The surface covered by this nanobody is a patch of short helices, loops and a little strand on a peptidase S24/S26A/S26B/S26C domain-containing protein. It mixes small nonpolar side chains with acidic, basic and amide groups.

Target sequence: MGWATGYITKLRAGQVVSFRPRGNSMSPRIESGQLCTVEPVDPRDIRPGDIVLCKVRGTEYLHFVKSVQDGRFQIGNNRGHINGWVGQNAIFGRLVRVEA

Starting nanobody: QVQLVESGGGSAQPGGSLRLSCAVSGSLSNILSVGWFRQAPGKQRELVARIFSRYGSTNYADSVKGRFTISRDNGWNTVYLQSNSLKPEDSAVYYCNVLLRGSVPGTFSPYWGQGTQVTVSS

The two are predicted to dock like this:
């Protein structure tokens, strides 16, 4: 249904994925059209400052983890907007590389 | 090389229980997770449950939360799925999965068993 559904399916099956997200919400960390590589991750390894492929209230994002508390993750963009808090089941992978 | 052998599948009545087992053997360095997926006819393979090796974190599909429990036997390389309160919609082939981190950073190797059929009567 969403833009990342196919990538999430692949990540759950253990595949590393790469894609070119659009938009400026993560600029300058990720500019629109840059190649982003995301890998499977144990959610307990995630720290504030990591960028994750996740789902917040049904919407798929590649955004920052702003805070981690009690096994939950606060998700937000690079423009000060907070998407919300999610649990471990809503984190599908961690960004490991951004390329032109 | 990793080998996975599932057992414990079979028929159950609604409300019944089955305990699935997966014997895991071979070269098991750098495990990220072990788990169970399932596939019903005409549907995509879906995650049922998994446990991450480092901290023991678990993921469950929403459809099985509170009914299924994944566990791992200490030192025996066995993964279990205790499947309680079974429903007809749980009928599927259940596959054991091991996900290893590869020797090259950023690579991952999934391994799958042959599957075991679970059939819950309507």
């Amino acid at each position: 249904m969403g833009w990342a559904t196919g990538y999430i399916t692949k990540l759950r099956a253990g595949q590393v994925v790469s894609f070119r997200p659009r938009g400026n919400s993560m600029s300058p960390r990720i500019e629109s059209g840059q190649l982003c590589t995301v890998e499977p991750v144990d959610p307990r390894d995630i720290r504030p400052g990591d960028i994750v492929l996740c789902k917040v209230r049904g919407t798929e994002y590649l955004h920052f983890v702003k805070s981690v508390q009690d096994g939950r993750f606060q998700i937000g963009n690079n423009r000060g907007h907070i998407n919300g808090w999610v649990g471990q089941n809503a984190i599908f992978g961690r960004l490991v590389r951004v390329e032109a | 090389q990793v080998q996975l052998v599932e057992s414990g599948g079979g028929s159950a009545q609604p409300g019944g229980s089955l305990r699935l087992s997966c014997a895991v053997s071979g070269s098991l360095s750098n495990i990220l997770s072990v788990g169970w997926f399932r596939q019903a006819p005409g549907k995509q393979r879906e995650l049922v449950a998994r446990i991450f090796s480092r901290y023991g974190s678990t993921n469950y599909a929403d459809s099985v939360k509170g009914r299924f429990t994944i566990s791992r036997d200490n030192g025996w390389n066995t993964v279990y799925l205790q499947s309680n309160s079974l429903k007809p919609e749980d009928s599927a082939v259940y596959y054991c999965n091991v996900l290893l981190r590869g020797s090259v950073p950023g690579t991952f190797s999934p391994y799958w068993g042959q599957g075991t059929q679970v059939t819950v009567s309507s």

Numbering runs sequentially along each chain, without an antibody scheme. All structures and outcomes here are computed predictions, and none has been tested by experiment.

At the start, the binder's CDR2 loop meets target Arg12, Asp42 to Asp45, and Asn89. CDR1 lies against target Pro40 and Asp42, while CDR3 reaches target Gly14, Val16, Glu39, Pro40 and Asp45. Each candidate is made from the current lead, initially this design, and compared with it.

Does the candidate with R50D and P110K still hold onto the target as well as before?

Prediction: No, it holds on far less well. Binder Arg50 in CDR2 hydrogen-bonds to the backbone of target Arg12, while Pro110 in CDR3 grazes target Ala13. Aspartate is short and cannot donate that bond, a plausible cause, but the candidate has no reliable placement and either swap could be responsible.

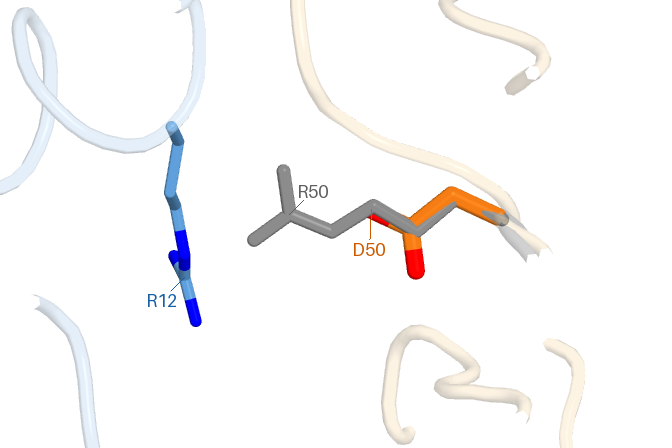
R50D overlaid on the earlier pose near target Arg12, with the old side chain gray, the new one orange and target residues blue. In every panel, a dashed line is a polar contact in that particular model; the discussion ignores those that don't recur across predictions.

If F52V and F108W were the only differences from the current lead, would binding remain the same?

Prediction: No, it would decrease sharply. Binder Phe52 in CDR2 rests on target Asp42 and Pro43, and Phe108 in CDR3 covers target Val16, Glu39 and Pro40. Removing one ring and enlarging the other may spoil both fits, though the new arrangement is too uncertain to read.

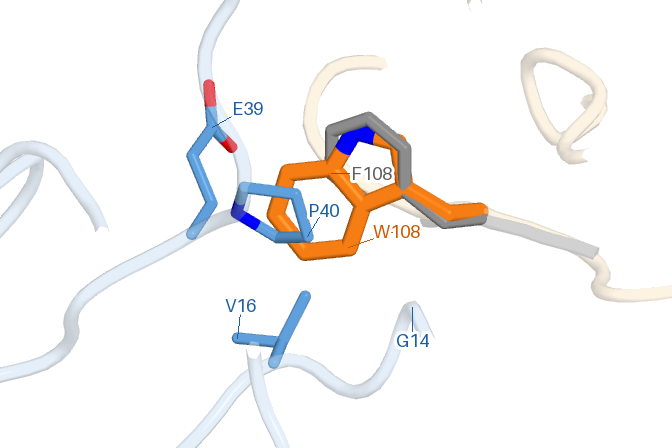
F108W overlaid on the earlier pose, with target Val16, Glu39 and Pro40.

Is the S57T candidate likely to gain or lose affinity for the target?

Prediction: Likely to gain a great deal. Binder Ser57 in CDR2 only brushes target Asp42, Arg44 and Gln88, whereas threonine hydrogen-bonds to Asp42 and lies against Arg44. Its extra methyl group may both add packing and orient the hydroxyl. This candidate becomes the current lead.

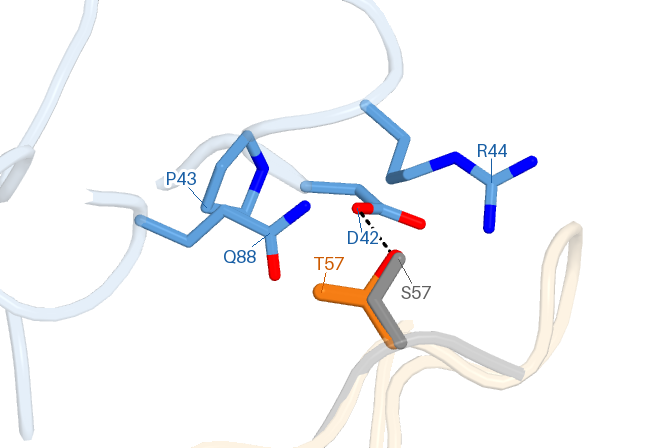
S57T beside target Asp42, Arg44 and Gln88.

Does the F52G candidate grip the target as well as the current lead?

Prediction: No, its grip is much weaker. Binder Phe52 now spans target Val41, Asp42 and Pro43, and with glycine no convincing bound arrangement emerges. This lone swap shows that the position matters, probably because glycine removes the packing surface and loosens the loop.

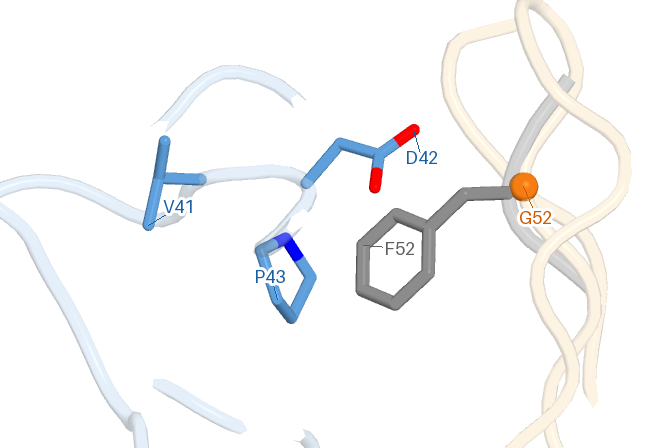
F52G overlaid on the earlier pose, with target Val41, Asp42 and Pro43.

With R54H as the only difference, would binding stay the same?

Prediction: No, it would fall steeply. Binder Arg54 in CDR2 forms a salt bridge with target Asp45, while histidine scarcely reaches target Asp42 and Asp45. Being shorter and mostly uncharged, it seems a poor partner for these acids.

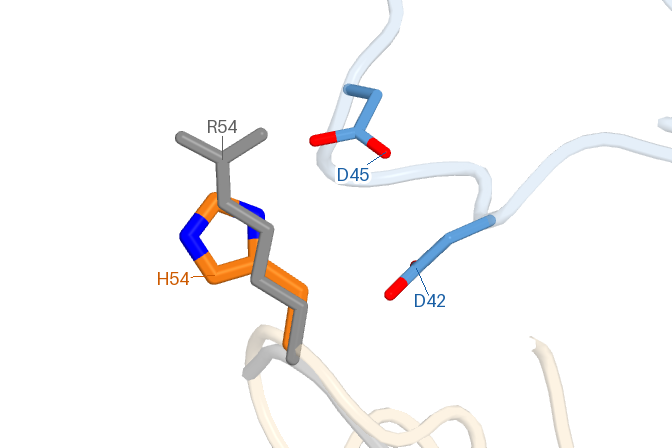
R54H beside target Asp42 and Asp45.

Are F52W and T58E together likely to raise or lower affinity?

Prediction: Likely to lower it. Binder Trp52 keeps the old ring's contacts and adds target Pro40, but binder Glu58 loses threonine's light touch on target Gln88 and Asn89. Binder Leu32 and Asn59 also stop packing against target Pro40 and Asn89, respectively. The larger ring may displace its neighbours, although the glutamate could equally contribute.

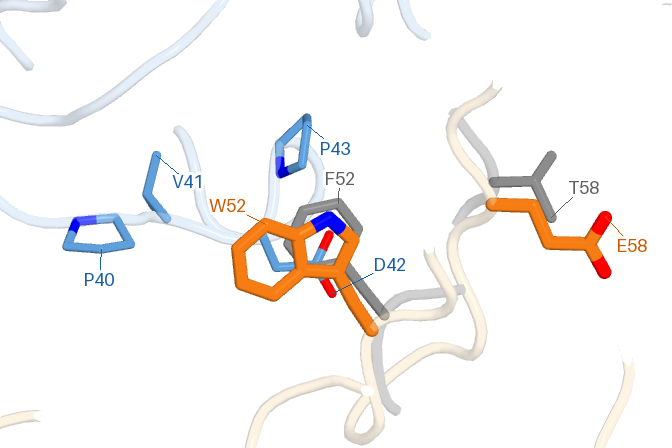
F52W and T58E, with target Pro40 to Pro43.

Does the candidate carrying N59R and R101P hold on as well as before?

Prediction: No, much less well. Binder Asn59 in CDR2 packs against and hydrogen-bonds to target Asn89, while Arg101 in CDR3 now only skims target Asp45. The candidate cannot be placed with confidence. Arginine may be too long for the amide pairing, and proline may distort CDR3.

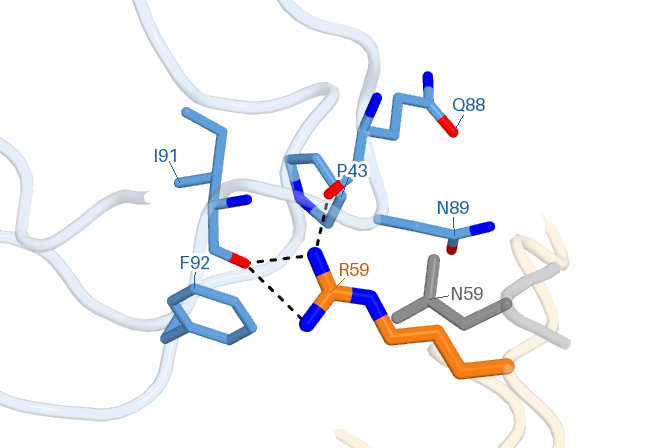
N59R near target Pro43, Gln88 and Asn89.

If only F52I and Y55G were introduced, would binding be unchanged?

Prediction: No, it would drop greatly. Binder Tyr55 in CDR2 lies along target Arg44 and Asp45 and hydrogen-bonds to the latter. These swaps remove both that ring and the one covering target Val41 to Pro43. Lost aromatic packing is a reasonable explanation, though there is no dependable structure to confirm it.

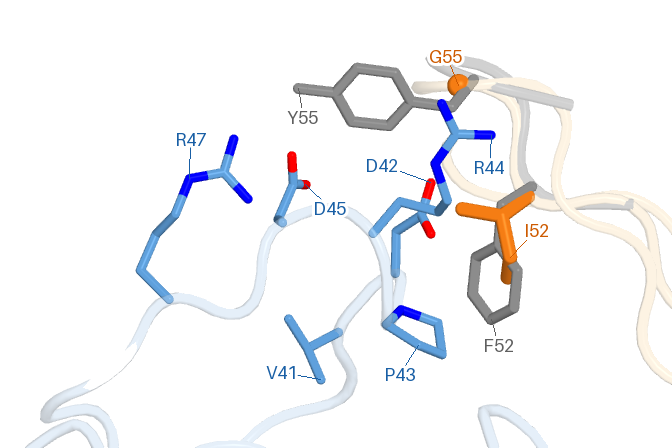
Y55G and F52I overlaid on the earlier pose, with target Val41 to Asp45.

Should the candidate with Y55R and N59D be expected to gain or lose affinity?

Prediction: Likely to lose a great deal. Binder Arg55 trades tyrosine's hydrogen bond to target Asp45 for a salt bridge and bonds to target Arg44, but sits near the positive target Arg47. Binder Asp59 loses the bond to target Asn89, and binder Arg50 releases target Arg12. Repulsion and lost bonds may outweigh the new bridge.

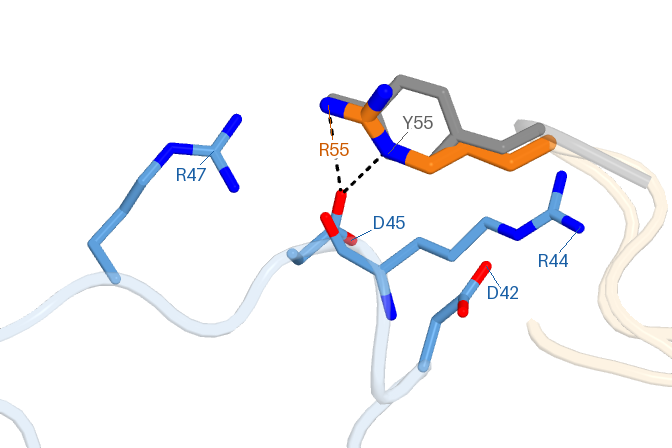
Y55R among target Arg44, Asp45 and Arg47.

Does the binder hold the target as well with L99V and V104S?

Prediction: Yes, and even better. In CDR3, Val99 rests on target Gly14 as leucine does, and position 104 makes no lasting contact either way. Binder Trp112 gains packing against target Ala13, while binder Leu32 eases off target Pro40. The smaller valine may let the framework settle closer, but neither swap is tested alone. Both enter the current lead.

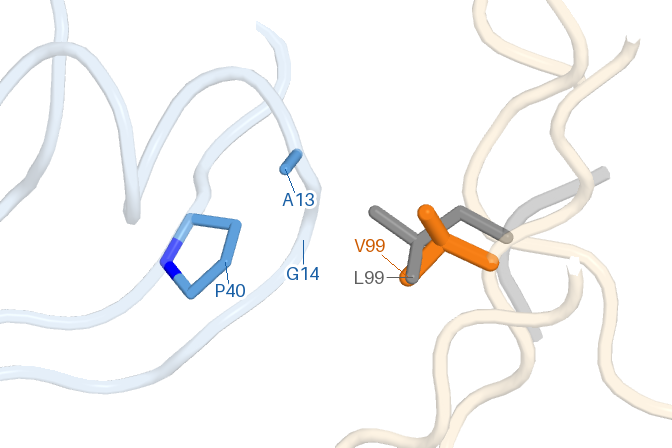
L99V near target Ala13, Gly14 and Pro40.

If L32Y and F108W were the only differences, would binding remain the same?

Prediction: No, it would decrease markedly. Binder Tyr32 turns leucine's faint contacts into packing against target Pro40 and a hydrogen bond to the target Asp42 backbone. Binder Trp108 still covers target Val16, Glu39 and Pro40. These contacts do not explain the loss, although both candidates containing Trp108 fare badly.

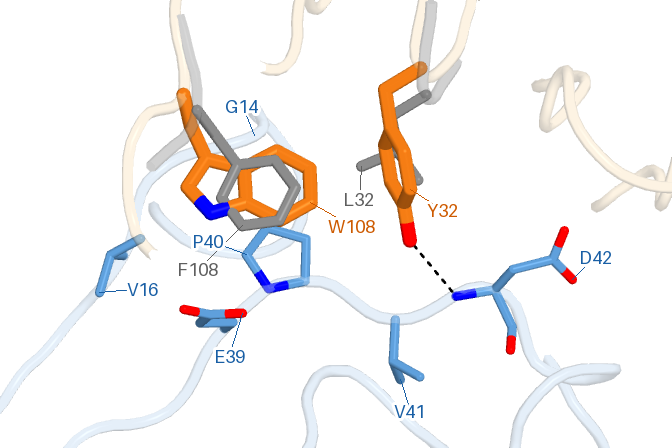
F108W and L32Y, with target Val16, Glu39, Pro40 and Asp42.

Is affinity likely to rise or fall with Y55N and G106N?

Prediction: Likely to fall. Binder Asn55 keeps tyrosine's links to target Arg44 and Asp45 and adds a hydrogen bond to target Asp42. Binder Asn106 bonds to target Glu39 and Arg97, where glycine makes little contact. Polar groups must shed water to pair up, so the added bonds may not repay the loss of a ring or a flexible glycine.

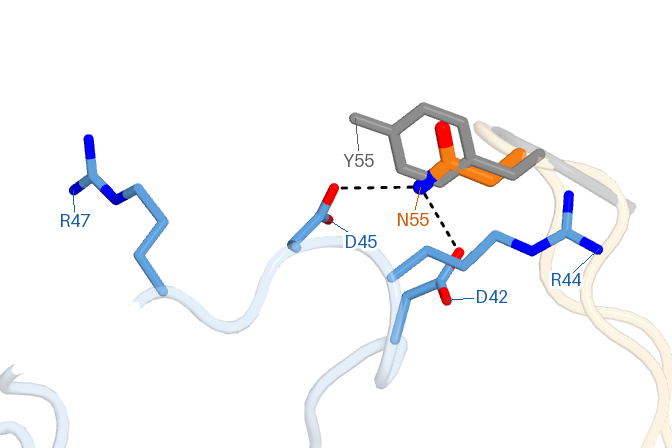
Y55N beside target Asp42, Arg44 and Asp45.

Does the candidate with V99I and F108Y hold on as firmly as the current lead?

Prediction: No, it holds less firmly. Binder Ile99 touches target Ala13 as well as Gly14, and binder Tyr108 retains the ring's packing while hydrogen-bonding to target Glu39. The contacts offer no clear cause, though both swaps add bulk where space may be tight.

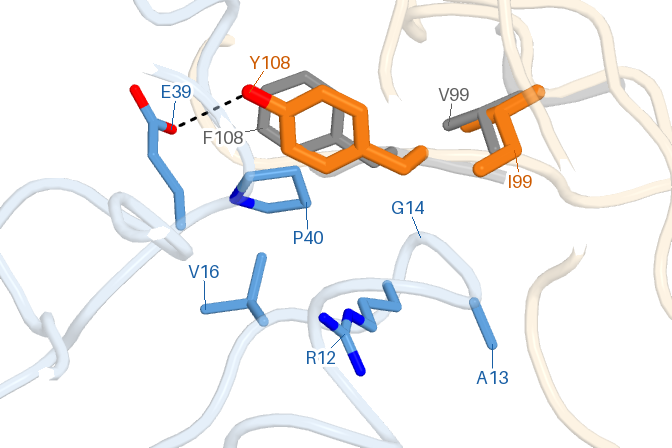
F108Y and V99I, with target Ala13, Gly14, Val16 and Glu39.

Would binding stay the same if L32F and S53A were the only swaps?

Prediction: No, it would increase. Binder Phe32 spreads across target Pro40, Val41 and Asp42, a stretch that leucine hardly reaches. Binder position 53 has no stable contact before or after. Nearby, binder Gly106 gains a backbone hydrogen bond to target Glu39, while binder Phe52 leaves target Val41 and binder Thr57 loses its bond to target Asp42. The new ring plausibly helps, though alanine may also shape CDR2. Both swaps join the current lead.

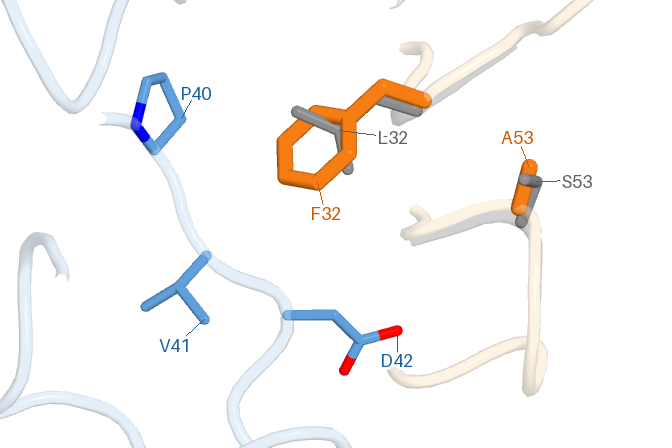
L32F and S53A, with target Pro40, Val41 and Asp42.

Is the candidate with R54N and Y55D likely to gain or lose affinity?

Prediction: Likely to lose heavily. The swaps remove the binder's salt bridge to target Asp45 and its ring against target Asp42, Arg44 and Asp45. No trustworthy placement results, but an added acid would probably be repelled by those two aspartates.

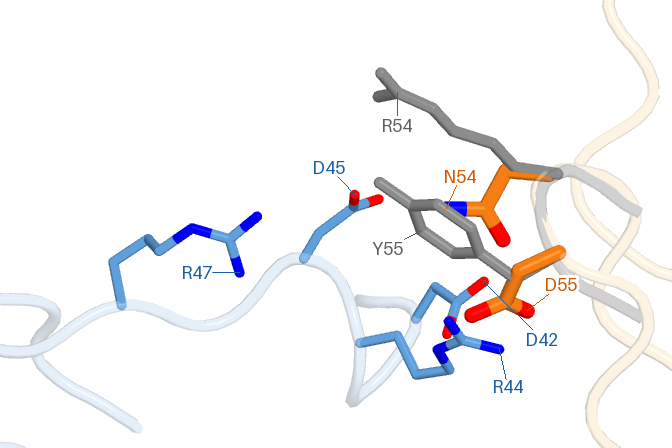
Y55D and R54N overlaid on the earlier pose, with target Asp42, Arg44 and Asp45.

Does the binder hold on as well as before with R54Y and Y55N?

Prediction: No, far less well. The binder shifts, with its Tyr54 meeting target Arg44 and Gln88 and its Asn55 just grazing Gln88. Binder Phe32 and Phe52 lose packing, and binder Arg50 approaches the like charge of target Arg12. Losing both links to target Asp45 may free the binder to slide.

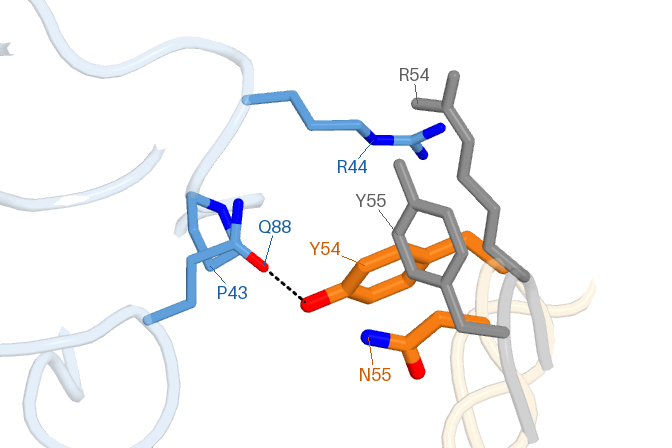
R54Y and Y55N near target Pro43, Arg44 and Gln88, with the old binder overlaid on the new pose.

If T57I were the only difference from the current lead, would binding remain the same?

Prediction: Yes, about the same. Binder Thr57 now only brushes target Asp42, Arg44 and Gln88, and isoleucine leans on Arg44. Both side chains branch near the backbone, suggesting that shape matters more here than the hydroxyl. The current lead keeps threonine.

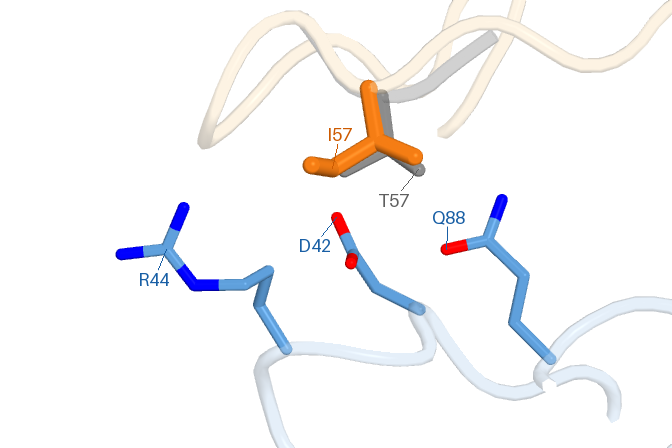
T57I beside target Asp42, Arg44 and Gln88.

The best design overall carries L32F, S53A, S57T, L99V and V104S. It is predicted to bind far better than the start, with a confidently modelled interface.

Final nanobody: QVQLVESGGGSAQPGGSLRLSCAVSGSLSNIFSVGWFRQAPGKQRELVARIFARYGTTNYADSVKGRFTISRDNGWNTVYLQSNSLKPEDSAVYYCNVVLRGSSPGTFSPYWGQGTQVTVSS

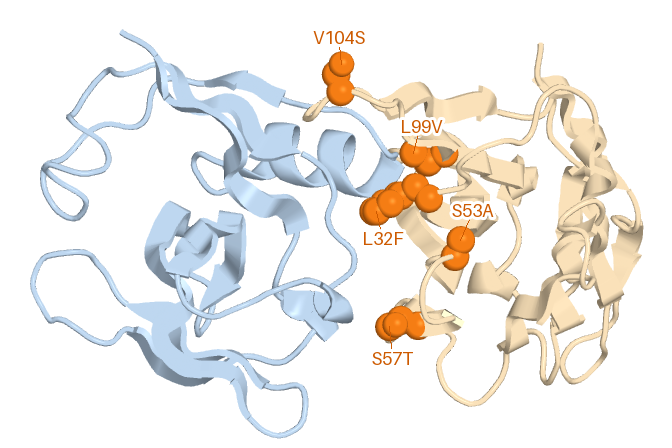
The final complex, with the target pale blue, the binder pale orange and side chains that differ from the start as orange spheres.

For this target, the predictions favor phenylalanines at binder positions 32, 52 and 108, covering target Val16 and Glu39 to Pro43. They favor a long positive side chain at binder position 54 and tyrosine at 55, both engaging target Asp45. They also support keeping the hydrogen bonds from binder Arg50 to the target Arg12 backbone and from binder Asn59 to target Asn89, though that evidence comes from paired swaps. A branched side chain suits binder position 57, and compact valine appears to suit 99, opposite target Gly14.

The predictions disfavor stripping the rings from binder positions 52 and 55, removing the charge at 54, or adding acids to CDR2. Candidates that enlarge the binder's rings at 52 or 108 also fare worse, always alongside another swap, even when they gain contacts.